# Editing a nanobody against a Gemmataceae mobile element protein

The starting design was a nanobody (VHH) that sat against a mostly helical surface of its target, a mobile element protein from Gemmataceae. All structures and effects described here are model predictions, and none was tested experimentally.

Target sequence: MAKLTFTDAEQQTLHTERFEHPHPRVQQRMEALWLISQGLVYSDAARLSGVSEATVDRYVALYRHGGLDGLRRLHWGKSSVSELVGHKDSLEESFRQNPPQTVAEARQRIQDETGITRGPTQVRAFLKRLSA

Starting nanobody: DVQLVESGGGSVQAGGSLRLSCAASGRTSGIRIVAWFRQAPGKEREFVVAIRKSTLVASYADSVKGRFTISVDNAKDTVYLQMNSLKPEDTAVYYCAAWGSYPGSRRATDYWGLGTQVTVSS

Modelled complex:
């Protein structure tokens, strides 16, 4: 079976991000493909990465469909705060006109205005983004 | 930094055995995987075996399965490659590689030794 090939730039990204990317799932995807780039067959990459061969096949599919960005794509960093950013302009105007007194009030108003329900920590982080 | 020093290479008759060592020194706590590669004259470097240090899970190239065994001595920061039933096609320079991150950081590291010659005569 023919091995995947990677450009020098892609190999460098796999090498770096397998540890330096902040999300563990992206690190794992980068490591599996980096091992393949070093000449290991899929079964060896799976064993050394601690995942199944089916999992390695899925990671390869992510790369074939979206390149290195496909390996990075996941919901990490797209928390409830990220979902709220899509409503940023309307929430900013609402909160500027009538500032919430508490995180609980902010949560309720976000739910009322957008339909999104998030915990206090995530709402607090969103509020920090607005005041920054 | 990590330095890798291979030793144990030499000349042996077909059917013989050699034991290679890869001694790591320096800030070795970040090393996750140790691997052996080999390169014969005029050929591309090829994978031989790798081991994940935390689990001791090893994976061998098909050409060496059943003849080569990798092991780890964590107290000495040394990885061994026992090579039995050697064949002339095993003749190559054998390189040790260590992959991981700097201790206490996510900066990736990629260390290679200078290699040790193995010659198997028929």
């Amino acid at each position: 079976m023919a091995k995947l090939t990677f450009t020098d730039a892609e190999q460098q990204t796999l090498h770096t991000e397998r540890f330096e990317h902040p999300h563990p799932r992206v690190q794992q995807r980068m490591e599996a493909l980096w091992l393949i780039s070093q000449g290991l067959v899929y079964s060896d990459a799976a064993r050394l990465s601690g995942v199944s061969e089916a999992t390695v096949d899925r990671y390869v599919a992510l790369y074939r469909h979206g390149g290195l960005d496909g390996l990075r794509r996941l919901h990490w960093g797209k928390s409830s705060v990220s979902e709220l950013v899509g409503h940023k302009d309307s929430l900013e105007e609402s909160f500027r006109q009538n500032p919430p007194q508490t995180v609980a009030e902010a949560r309720q108003r976000i739910q009322d205005e957008t339909g999104i329900t998030r915990g206090p920590t995530q709402v607090r982080a969103f509020l920090k983004r607005l005041s920054a | 930094d990590v330095q890798l020093v291979e030793s144990g290479g030499g000349s042996v008759q077909a059917g013989g055995s050699l034991r290679l060592s890869c001694a790591a020194s320096g800030r070795t706590s970040g090393i996750r995987i140790v691997a052996w590669f080999r390169q014969a004259p005029g050929k591309e470097r090829e994978f031989v075996v790798a081991i994940r240090k935390s689990t001791l899970v090893a994976s061998y190239a098909d050409s060496v399965k059943g003849r080569f065994t990798i092991s780890v001595d964590n107290a000495k920061d040394t990885v061994y490659l026992q090579m039995n039933s050697l064949k002339p096609e095993d003749t190559a320079v054998y390189y040790c590689a260590a992959w991981g991150s700097y201790p206490g950081s996510r900066r990736a590291t990629d260390y290679w030794g200078l290699g040790t010659q193995v010659t198997v005569s028929s």

Numbering runs sequentially along each chain, not by an antibody scheme. The nanobody's CDR2 lay along target D44, R47 and L48 and reached target E31. CDR3 covered two target patches, one around H15, F19 and E20 and another around W34, L35 and Q38. Binder R32 in CDR1 also rested on target F19, and framework F47 met target L40.

## I33V

Binder I33, in CDR1, only grazed target E31 and L35. Shortening it to valine reduced predicted binding, so the starting design remained the current lead. The model could not place the variant with confidence, and such light contacts do not explain the loss.

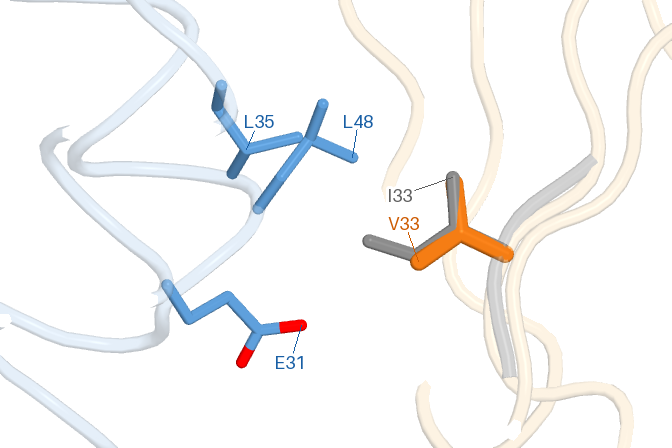
I33V overlaid on the earlier pose, with the old side chain gray, the new one orange, and target E31, L35 and L48 blue. In every panel, a dashed line is a polar contact in that particular model; the description keeps to bonds found in a majority of the models.

## I33V and D110E

This design combined the same valine with a longer acid at CDR3 position 110, where aspartate had rested against target H15. Predicted affinity was lower, and neither edit was kept. No reliable pose emerged. Since I33V was unfavorable alone, the glutamate's role stayed unclear.

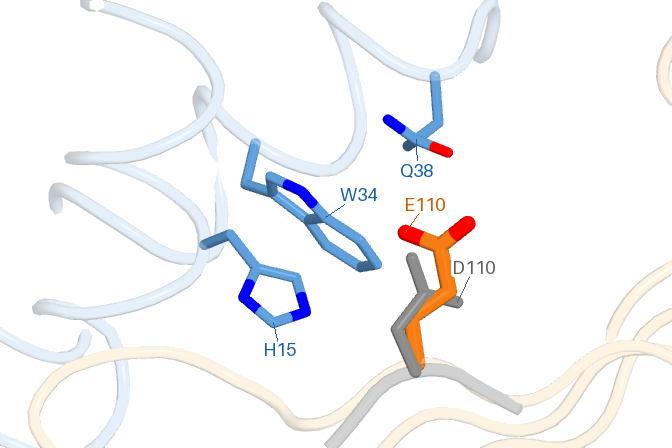
D110E overlaid on the earlier pose, beside target H15, W34 and Q38.

## S59G and G100H

Binder S59 lay against target D44 and hydrogen-bonded to R47, while binder G100 brushed target R18 and F19. Replacing both made the design less likely to bind, by the model, and it was dropped. Its placement was uncertain. Losing the serine hydroxyl or crowding CDR3 with histidine could each have been responsible.

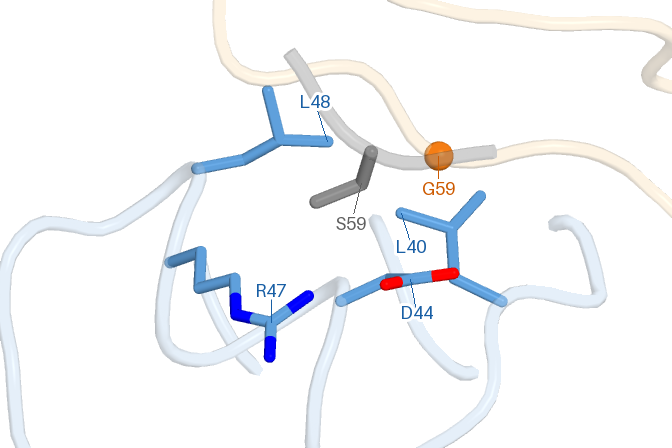
S59G with target L40, D44, R47 and L48.

## W99I

In CDR3, W99 nestled against target W34, L35 and Q38. Swapping it for isoleucine was expected to hurt, so tryptophan stayed. The new contacts could not be trusted, but a smaller aliphatic side chain probably could not cover the patch as the broad indole ring had.

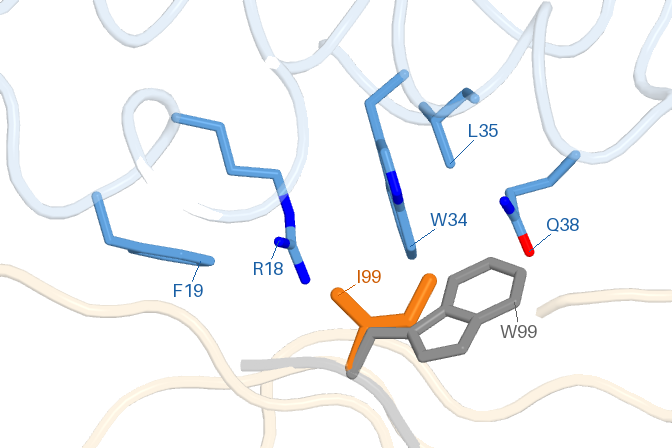
W99I overlaid on the earlier pose, among target R18, F19, W34, L35 and Q38.

## R52Y and R107W

Binder R52, in CDR2, formed a salt bridge with target E31 and a hydrogen bond to the L48 backbone. Binder R107, in CDR3, only skimmed target E20. With both turned aromatic, predicted binding was reduced, and the pair was discarded. The model found no convincing arrangement. Losing the salt bridge was a plausible cause, though this design could not separate the edits.

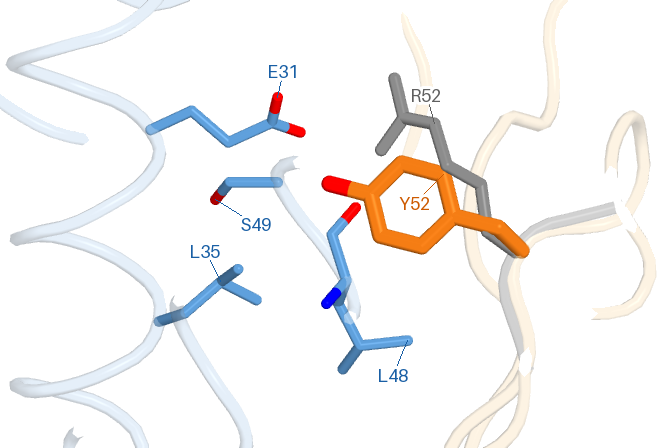
R52Y overlaid on the earlier pose, near target E31, L35, L48 and S49.

## A58D

Binder A58, in CDR2, hydrogen-bonded to target R47 through its backbone. Aspartate here gave higher predicted affinity, and this design became the current lead.

D58 kept the backbone bond and added a salt bridge to target R47, while binder S59 lost its hydrogen bond to that arginine. Pairing a carboxylate with the positive guanidinium group apparently outweighed the loss.

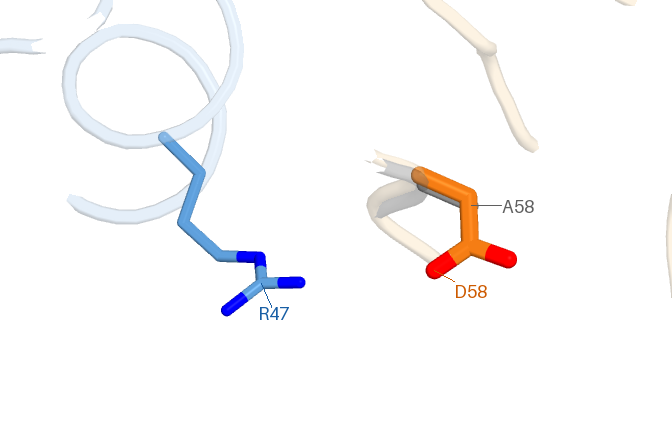
A58D beside target R47.

## G100I and R106K

Both edits fell in CDR3, where G100 lightly touched target R18 and F19, and R106 lay on target E20 and hydrogen-bonded to the H21 backbone. Predicted affinity was much lower, so the current lead stood. No dependable pose was found. Isoleucine may have strained a loop suited to glycine, or lysine may have lacked arginine's reach and bonding geometry.

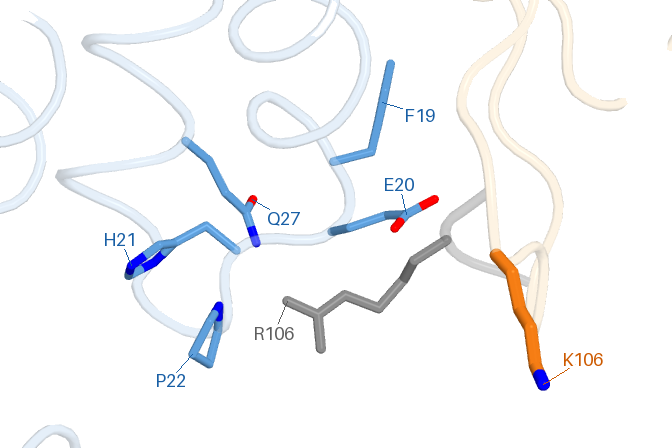
R106K overlaid on the earlier pose, with target F19, E20, H21, P22 and Q27.

## W99M

Binder W99, still against target W34, L35 and Q38, was changed to methionine. By the model, this design was far less likely to bind, and it was set aside. Its binding mode was unresolved. Taken with W99I, this suggested that hydrophobicity alone was insufficient and that the patch favored a large, flat ring.

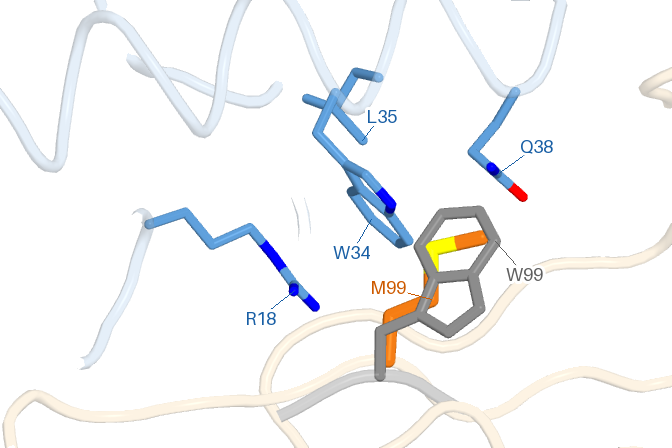
W99M overlaid on the earlier pose, near target R18, W34, L35 and Q38.

## S101N and T109Y

In CDR3, S101 rested on target F19, and T109 made glancing contact with target H15 and R18. Together the edits improved predicted binding, and both joined A58D in the current lead.

N101 still sat on target F19, and Y109 remained at the fringe of target H15 and R18. The contacts therefore did not explain the gain, and neither edit could be credited alone.

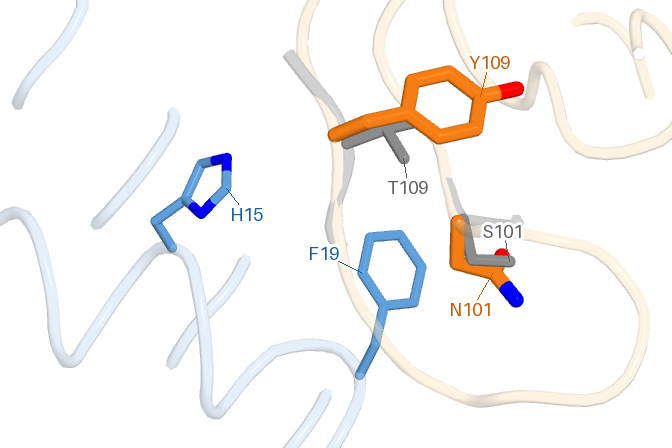
S101N and T109Y with target H15 and F19.

## N101M

Binder N101, lying against target F19, was next replaced by methionine. The edit was expected to help and was carried forward.

M101 kept that contact, and binder R106 gained a hydrogen bond to the target F19 backbone. A flexible, nonpolar thioether probably suited the phenyl ring better than a polar amide, and may have let the loop settle differently.

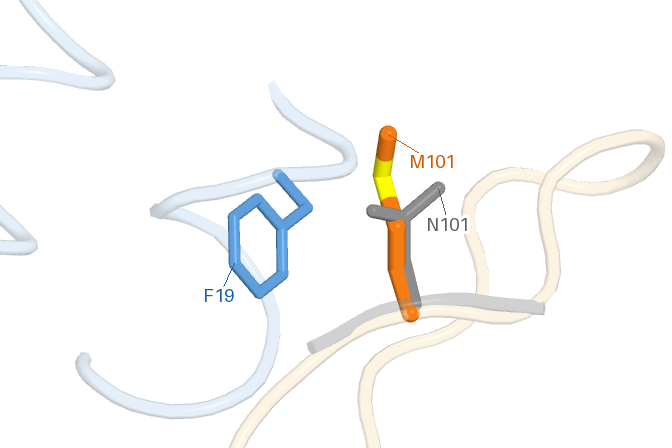
N101M beside target F19.

## S59G and D110E

In the current lead, binder S59 hydrogen-bonded to target D44 and fitted against D44, R47 and L48, while binder D110 leaned on target H15. Editing both sharply reduced predicted binding, and neither edit was retained. The variant could not be positioned reliably. Both designs containing S59G had lost ground, consistent with a useful serine, but each carried a second edit.

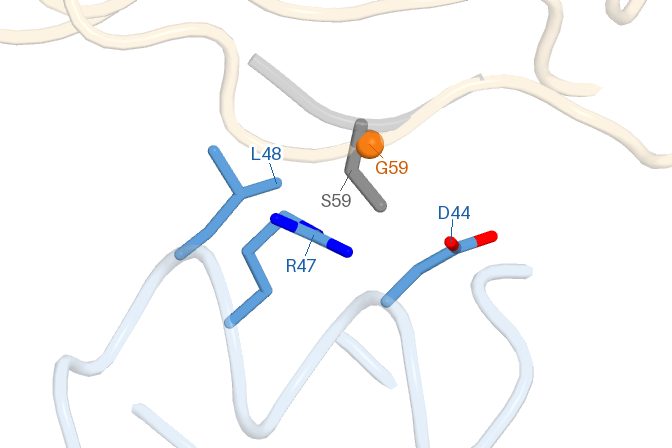
S59G overlaid on the earlier pose, with target D44, R47 and L48.

## R52S and D58G

Binder R52 still held target E31 and the L48 backbone, whereas binder D58 by now only grazed target R47. Trimming both gave far lower predicted affinity, leaving the current lead in place. The resulting pose was doubtful. Serine's lack of charge and reach seemed the likelier cause, although glycine could also have loosened CDR2.

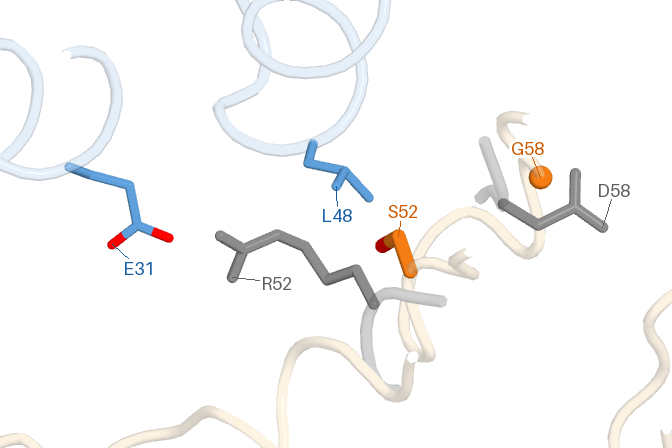
R52S and D58G with target E31 and L48.

## G100H and R106K

Binder G100 remained at the edge of target R18 and F19, and binder R106 now hydrogen-bonded to target Q27 and the F19 backbone. This pair was expected to hurt considerably and was not kept. The model gave no trustworthy contacts. Added bulk at 100 or loss of the guanidinium at 106 might have mattered, but neither was tested alone.

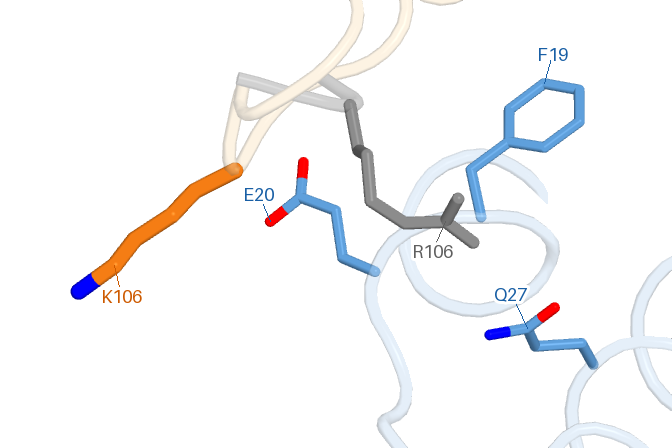
R106K overlaid on the earlier pose, near target F19, E20 and Q27.

## R52Y

Here the sole edit put tyrosine in place of binder R52, the partner of target E31 and the L48 backbone. Predicted binding was greatly reduced, so arginine stayed. Although the pose was uncertain, this design isolated position 52. Tyrosine, like serine, carries no positive charge, so the missing salt bridge was a likely reason.

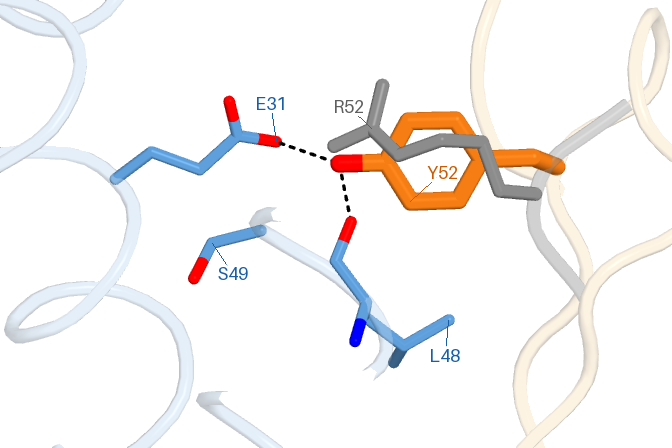
R52Y with target E31, L48 and S49.

## D110S

Binder D110, resting on target H15, was shortened to serine. Predicted affinity was lower, and aspartate was kept. S110 scarcely reached the histidine, so the cost may have come from reduced contact, the lost negative charge, or both.

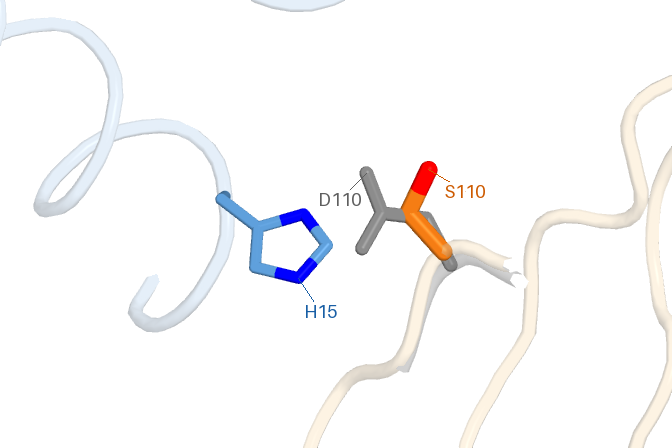
D110S beside target H15.

## D110N

The same aspartate against target H15 was exchanged for asparagine, its neutral counterpart of similar size. The model rated this design much less likely to bind, and it was dropped. N110 still lay against the histidine, which suggested that charge mattered beyond shape. The contacts did not explain why asparagine fared worse than serine.

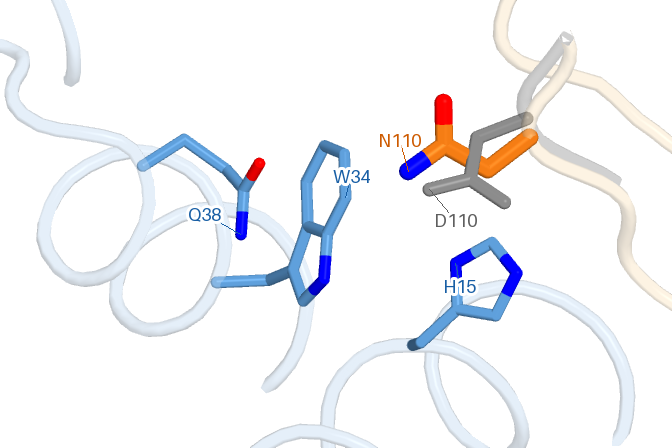
D110N with target H15, W34 and Q38.

## A58D, S101M and T109Y together

The best design carried A58D, T109Y and S101M, the last reached through asparagine. Its predicted affinity was far higher than the starting design's, with moderate confidence in the modelled interface.

Final nanobody: DVQLVESGGGSVQAGGSLRLSCAASGRTSGIRIVAWFRQAPGKEREFVVAIRKSTLVDSYADSVKGRFTISVDNAKDTVYLQMNSLKPEDTAVYYCAAWGMYPGSRRAYDYWGLGTQVTVSS

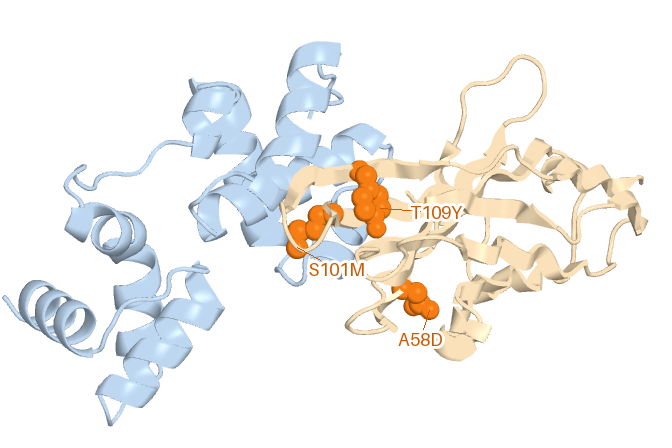
The whole final complex, with the target pale blue, the binder pale orange, and the A58D, S101M and T109Y side chains as orange spheres.

## What this target wants from a binder

The predictions favored three anchors, each supported by single edits: arginine at binder 52 for target E31 and the L48 backbone, tryptophan at 99 for target W34, L35 and Q38, and aspartate at 110 beside target H15.

They also favored methionine at binder 101 against target F19, and aspartate at 58 near target R47, although that salt bridge did not persist. Support for binder S59, G100, R106 and Y109 was less direct, coming only from paired edits.

By the model, the things to avoid were aliphatic replacements for binder W99, neutral residues at 52 or 110, and shortening I33 to valine.